# Fitting a minibinder to a GIY-YIG nuclease family protein

The target is a GIY-YIG nuclease family protein from Agromyces, possibly just one domain of it.

Target sequence: MRRDSGHGYSLSDMQTYGAEDASDLETILDALDGGESQRRPAEPGKAWKSILRAPRHALGALDLASVPTDPGVCVVFDGDEPVFVGRASGREGLRGRLRAHRATDTDLSRSTLRASVAVDVLGISRWTARQRPSVISEKFIDPVNGYLADCVVAWVVCTDEPATRQLKSRLLAEYVPEYNLEA

The starting design, a helical minibinder of 68 residues: MKEEIEKLIELIEEIEEFAGPAFAKNQYEFIENIVKNLPEEKALEIIERVYKQLKKDFEILKKLEKEQ

Computed backbone of the complex, before any changes:
């Protein structure tokens, strides 16, 4: 047994941990519960015009070196239908984010897009799809990869991280794609 | 709650044969965390929900494995 730190098993530690656990509990329940569908805005509108005009690239054949490392927002399409809005910031920006979304390995935890597709195409729960580390074996990943290989992606560069959040919020206020549905 | 935890552990052991040891470790750590930090009633609710979700997912994964 480890030596008790100042934050071991006291009632005070439980209460402090309880506040953090309350936040973790909401995440756990969200992953376990299918949740109520949120009302969806009907169609893309004015905020979508830039992204709908942006060049589209085959997701499965995307040359990551050509993707900017700026912050930005990306949209994945199934045919002409937007199915996912993501945002990117941090060290590699859009390039890093799209690397995660186009990955073909078994670790679904690194891409909310890939996890949402797995729920849809495999029928597994969000609990299983969101596990870290991933529990999806190589034999189950092919339907997820097959679906995404036929998708295309477009993006818009943003000036900074707050701009990515603002743009994504404006897009989702007008239309919530299938793989952005809230729990 | 002891019986419910034992049922979940047995299921996790069965899934480990198909999903590997990293999954099992994650679930054991999760169980330990919720039992340690939540009231028994809440911990039991979560354990039962996880059991139901994993049991459903395990049946799906078994079916998919047979189709390959």
């Amino acid at each position: 047994m480890r030596r008790d730190s100042g934050h071991g098993y006291s009632l005070s530690d439980m209460q402090t941990y309880g506040a953090e656990d309350a936040s973790d509990l909401e995440t756990i329940l969200d992953a376990l519960d299918g949740g109520e569908s949120q009302r969806r805005p009907a169609e893309p509108g004015k905020a979508w015009k830039s992204i709908l005009r942006a060049p589209r690239h085959a997701l499965g054949a995307l040359d990551l070196a050509s993707v900017p490392t700026d912050p930005g927002v990306c949209v994945v399409f199934d045919g002409d239908e937007p199915v996912f809005v993501g945002r990117a910031s941090g060290r590699e920006g859009l390039r890093g984010r799209l690397r995660a979304h186009r990955a073909t390995d078994t670790d679904l935890s690194r891409s909310t897009l890939r996890a949402s597709v797995a729920v849809d195409v495999l029928g597994i729960s969000r609990w299983t799809a969101r596990q870290r580390p991933s529990v999806i074996s190589e034999k189950f990943i092919d339907p997820v990869n097959g679906y995404l290989a036929d998708c295309v992606v477009a993006w818009v560069v943003c000036t900074d991280e707050p701009a990515t959040r603002q743009l994504k919020s404006r897009l989702l206020a007008e239309y919530v794609p299938e793989y952005n549905l809230e729990a | 709650m002891k019986e419910e935890i034992e049922k979940l552990i047995e299921l996790i052991e069965e899934i480990e044969e198909f999903a590997g040891p990293a999954f099992a470790k994650n679930q054991y750590e999760f169980i330990e965390n919720i039992v340690k930090n939540l009231p028994e009633e809440k911990a039991l609710e979560i354990i039962e929900r996880v059991y139901k979700q994993l049991k459903k997912d395990f049946e799906i994964l078994k079916k998919l494995e047979k189709e390959q």

The site spans two stretches of the target, L11 to D33 and L122 to F140, mixing helices with loops and hydrophobic side chains with charged ones. Every structure and outcome here is a computational prediction, untested by experiment. Each mutant is built on and compared with the incumbent, the best design so far.

## The faces of binder helices 2 and 3

Say we engineer I to Y at position 46 into the binder: gain, loss, or no real change? A predicted loss. In helix 3, I46 rests against target L25 and I28, but the mutant has no reliable placement. Tyrosine may be too bulky for this hydrophobic spot, and I46 stays.

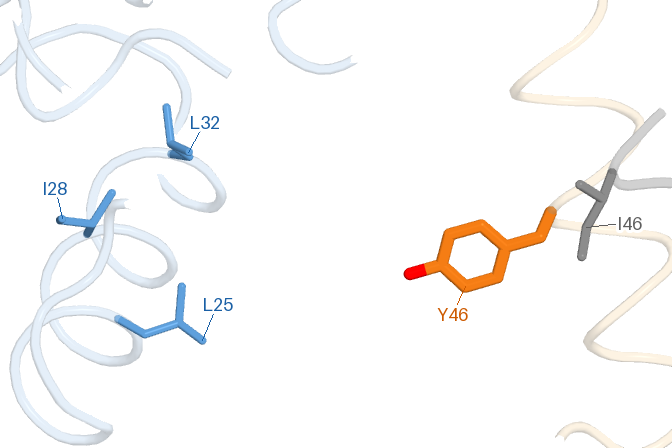
I to Y at position 46 near target L25, I28 and L32, with the old side chain gray, the new one orange and target residues blue. Throughout, dashed lines are the polar contacts of just the one model drawn; the text follows the consensus of the predictions, so the two can differ.

How is binding affected by E to K at position 65? Negatively, in the prediction. Binder E65 forms a salt bridge with target K139, while the mutant cannot be docked with confidence. Facing one positive charge with another is the likely problem, so E65 remains.

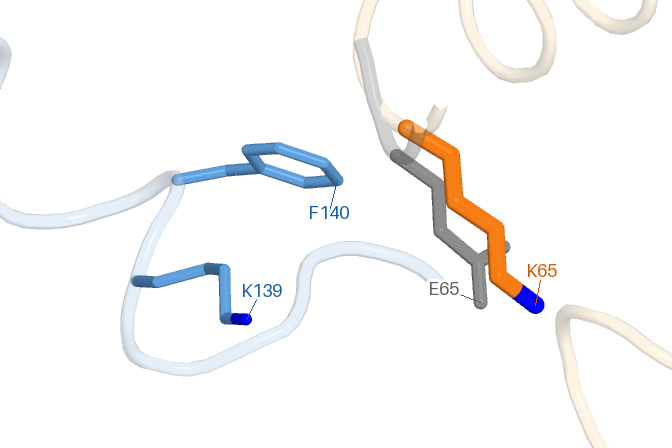
E to K at position 65, beside target K139 and F140.

Does Q to Y at position 27 favor or disfavor binding? It is predicted to disfavor it. In helix 2, Q27 leans on target W127 and hydrogen-bonds to Q131. The mutant's placement is uncertain, perhaps because tyrosine is too long for that polar contact, and the edit is dropped.

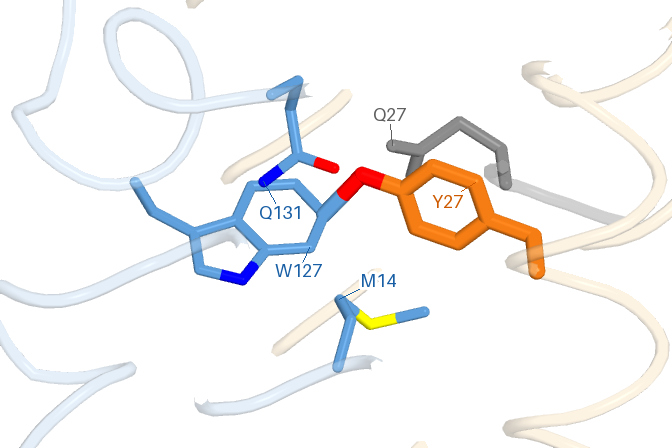
Q to Y at position 27, with target M14, W127 and Q131.

Is N to K at position 33 a gain, a loss, or neither? Computationally, neither. Binder N33 has no consistent partner, and lysine only grazes target M14 and Y17. Elsewhere, binder V50 and L54 leave target W127, and binder E65 loses its salt bridge. The incumbent stands.

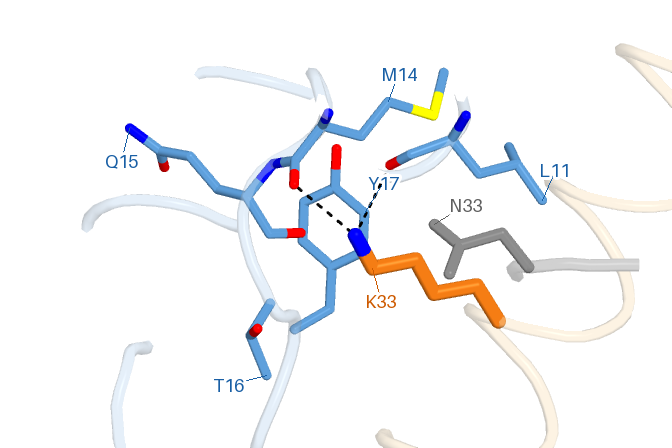
N to K at position 33, near target L11, M14, Q15, T16 and Y17.

What does Q to G at position 27 do to binding? It lowers predicted binding, leaving no dependable pose. Glycine has no side chain to offer target W127 or Q131, and can destabilize a helix. With tyrosine also losing, this position seems to need a side chain of suitable reach. Q27 stays.

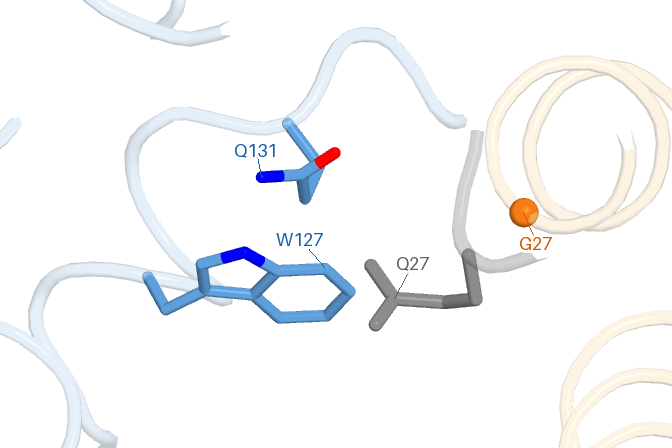
Q to G at position 27, next to target W127 and Q131.

## Around target L32, W127 and their neighbors

Does Q to I at position 53 help or hurt? It helps predicted binding and is carried forward. Binder Q53 touches target L32 and S125 and hydrogen-bonds to the L32 backbone. Isoleucine keeps only the L32 packing. A nonpolar partner may suit that leucine, but the binder also shifts, so local contacts cannot settle the cause.

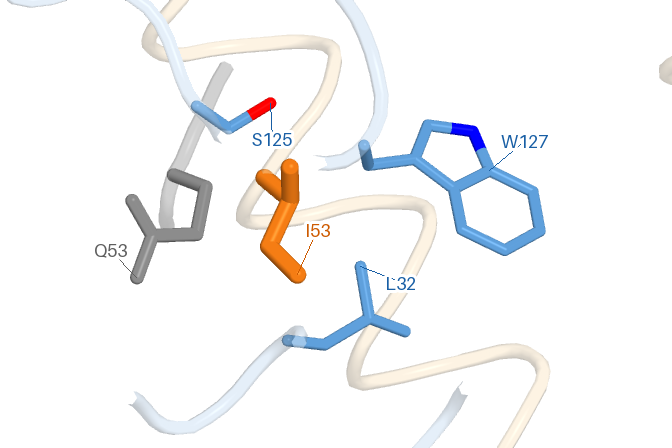
Q to I at position 53, among target L32, S125 and W127.

Say we put in R to K at position 49: gain or loss? No real change is predicted. In the new incumbent, binder R49 forms a salt bridge with target D33. Lysine keeps it despite a shift in pose, suggesting either positive side chain serves. R49 is retained.

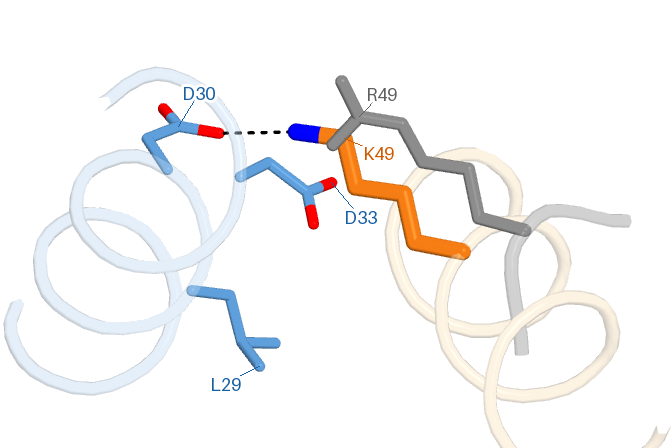
R to K at position 49, with target L29, D30 and D33.

How does binding respond to L to K at position 61? Very badly, by prediction. Binder L61 nestles against target I124 and F140, and the mutant finds no convincing pose. Burying a charge between hydrophobic side chains is probably costly, so L61 stays.

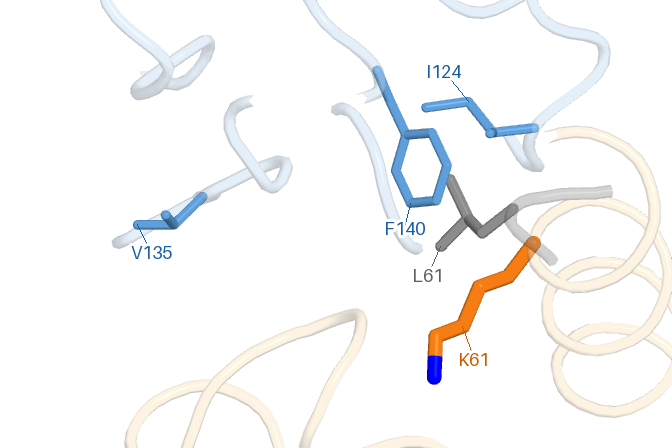
L to K at position 61, facing target I124, V135 and F140.

Does F to Y at position 30 favor binding? It disfavors modelled binding and is set aside. Binder F30 contacts target M14 and W127, whereas tyrosine keeps only W127 as the binder moves. The added hydroxyl may fit poorly in these nonpolar surroundings.

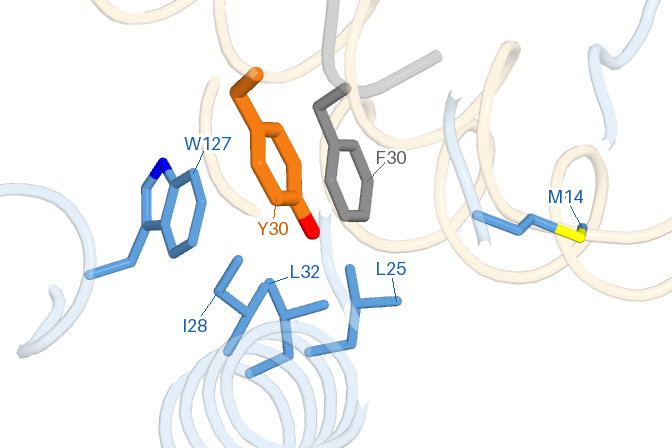
F to Y at position 30, amid target M14, L25, I28, L32 and W127.

Say we combine R to Y at position 49 with D to H at position 57: gain or loss? A large predicted loss, with no trustworthy pose. Binder R49 pairs with target D33, while D57 lies against I124 and hydrogen-bonds to T128 and to both the backbone and side chain of S125. Disrupting either anchor could explain the result, and neither edit is kept.

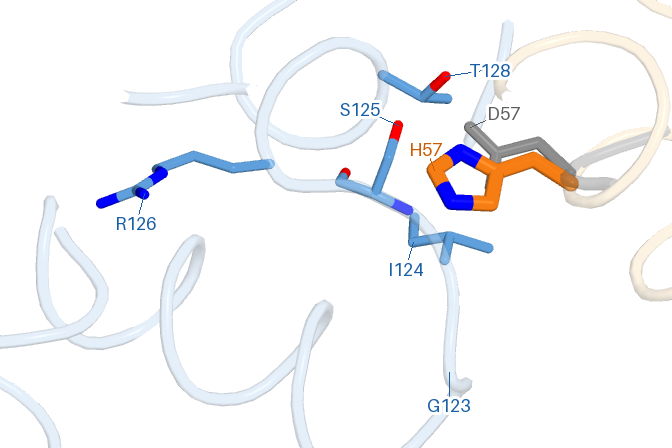
D to H at position 57, with the mutant laid onto the earlier design's pose, near target G123, I124, S125, R126 and T128.

## Binder helix 1 and the target's loops

How is binding affected by F to Y at position 18 together with I to T at position 60? Positively, in the prediction, and both join the incumbent. Binder residue 18 still meets target F140 and now hydrogen-bonds to S137, backbone to backbone. Residue 60 still touches target G123. The pose shifts, and since the new bond does not use tyrosine's hydroxyl, neither side chain can be singled out.

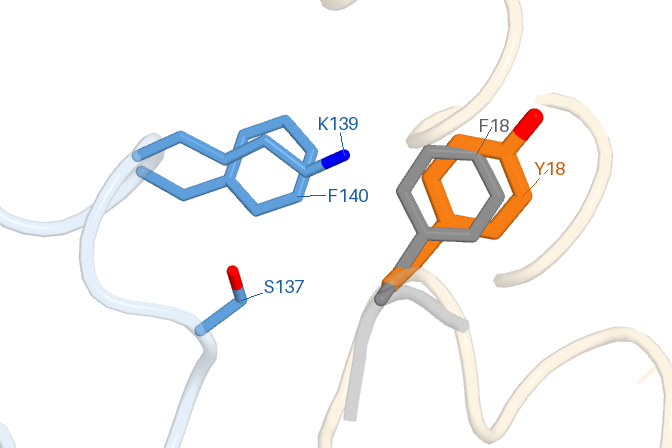
F to Y at position 18, with the old binder laid onto the new pose, beside target S137, K139 and F140.

Does A to L at position 19 favor or disfavor binding? It is predicted to favor it and is kept. Binder A19 only skims target V135, I136 and S137, while leucine reaches T128. Filling that space apparently outweighs losing binder N26's hydrogen bond to the target P133 backbone and binder V50's contact with target W127.

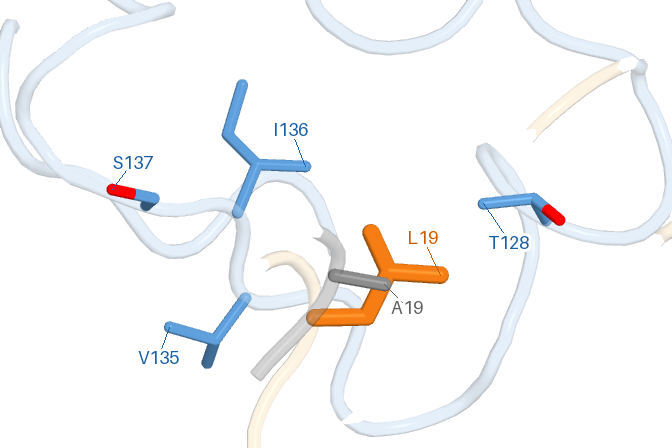
A to L at position 19, with target T128, V135, I136 and S137.

## Contacts near target L25 and F140

Say we make I to V at position 46: gain or loss? Neither, by prediction, so I46 remains. Both side chains sit against target L25. Given the loss with tyrosine, a compact aliphatic residue seems to suit this spot.

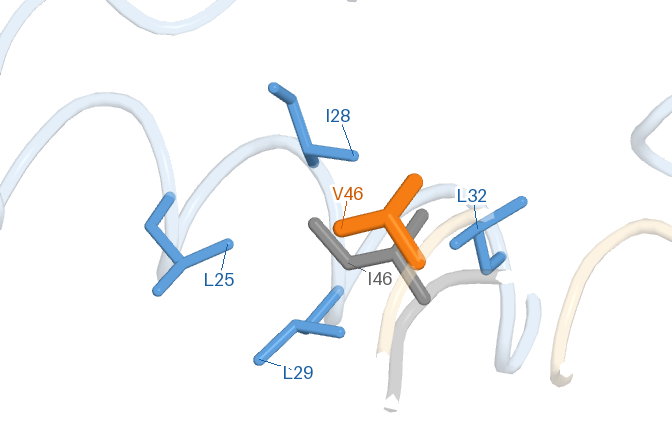
I to V at position 46, near target L25, I28, L29 and L32.

How is binding affected by L to A at position 38? It is computed to be about the same, and L38 stays. This binder loop residue brushes target A19 and L25, and alanine brushes only A19. Elsewhere, binder V50 regains target W127 and binder E65 loses packing against target K139.

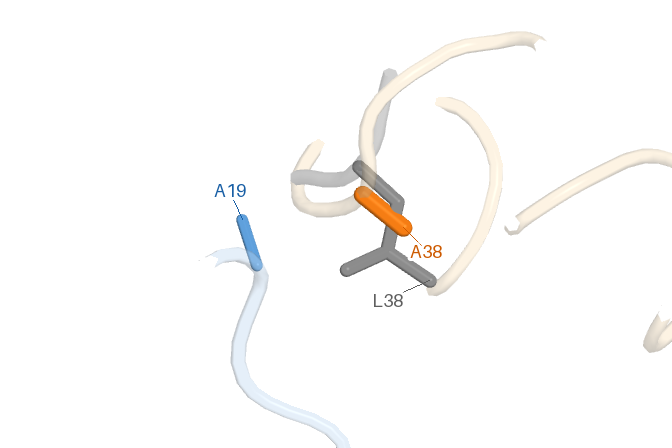
L to A at position 38, with the old binder laid onto the new pose, near target A19.

Does Y to V at position 18 help or hurt? It does neither to predicted binding, and Y18 is retained. Valine still touches target F140, though the S137 backbone bond and binder L19's contact with target T128 disappear. An aromatic ring therefore seems dispensable here.

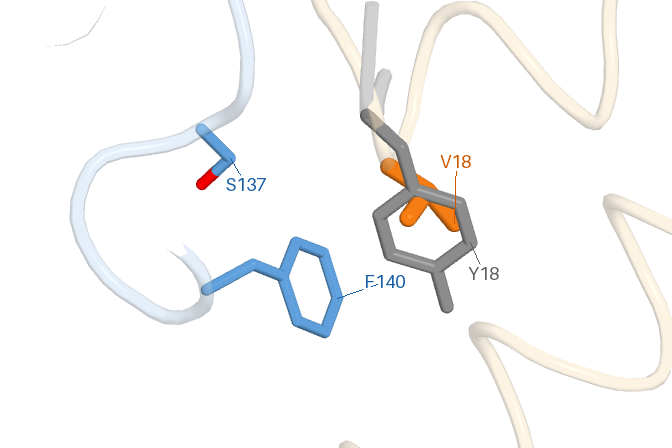
Y to V at position 18, beside target S137 and F140.

## Along the target from L122 to Q131

Is T to Q at position 60 a gain or a loss? No real change is expected, so T60 stays. Glutamine keeps the contact with target G123 and adds a hydrogen bond to the L122 backbone, while binder L38 settles against target A19. The new bond may merely replace one with water.

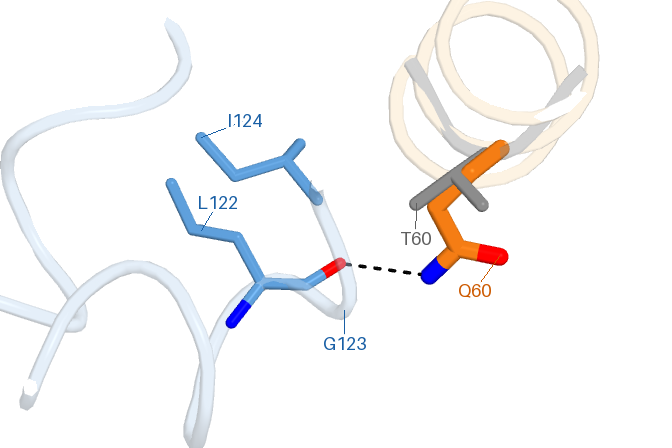
T to Q at position 60, with target L122, G123 and I124.

How does binding respond to I to V at position 34 plus I to E at position 53? Hardly at all, in the prediction, and neither is adopted. Binder I34 has no regular partner, and valine grazes target L25 and I28. Glutamate trades I53's contacts with target L32 and W127 for S125, while binder V50 and L54 take up W127. They may compensate, which cautions against thinking position 53 must be hydrophobic.

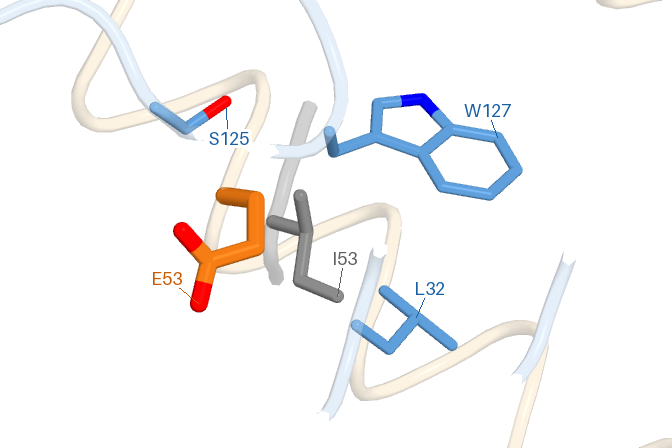
I to E at position 53, among target L32, S125 and W127.

Does Q to H at position 27 favor or disfavor binding? It favors predicted binding and is kept. Binder Q27 hydrogen-bonds to target W127 and Q131. Histidine retains the W127 bond and presses against L11 and Q131, although binder V50 and I53 leave target L32. Its compact polar ring may offer a fit that long tyrosine and tiny glycine cannot.

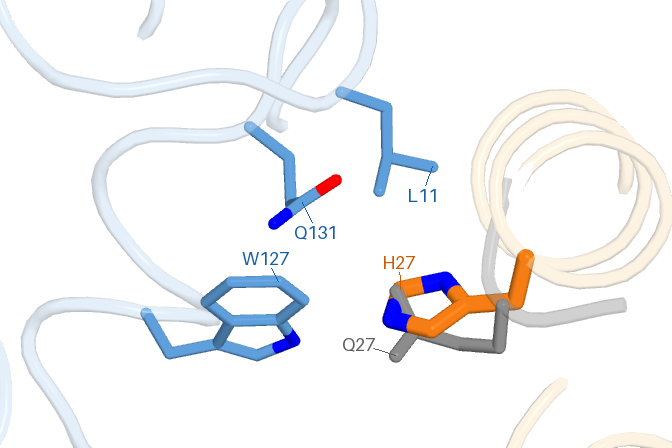
Q to H at position 27, with target L11, W127 and Q131.

## What this target wants

The best design carries Y18, L19, H27, I53 and T60. It is predicted to bind far better than the start, with a confidently modelled interface.

Final sequence: MKEEIEKLIELIEEIEEYLGPAFAKNHYEFIENIVKNLPEEKALEIIERVYKILKKDFETLKKLEKEQ

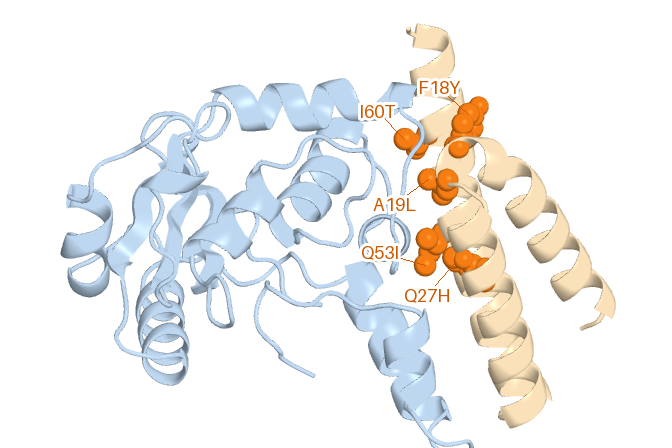
The final complex, with the target pale blue, the binder pale orange and side chains that differ from the start as orange spheres.

The predictions favor hydrophobic binder residues at several anchors: leucine at 61 against target I124 and F140, phenylalanine at 30 against M14 and W127, leucine at 19 against T128, and isoleucine or valine at 46 against L25. Isoleucine at 53 improves on glutamine, though a polar residue can be accommodated in combination with another edit.

Among polar contacts, they favor histidine at binder position 27 to hydrogen-bond with target W127, and glutamate at 65 opposite K139. Arginine or lysine at 49 pairs with target D33, and aspartate at 57 with S125 and T128, although 57 is never edited alone. Binder positions 18, 33, 38 and 60 appear more forgiving.

The predictions argue against lysine at binder positions 61 and 65, tyrosine at 27, 30 and 46, glycine at 27, and tyrosine at 49 combined with histidine at 57.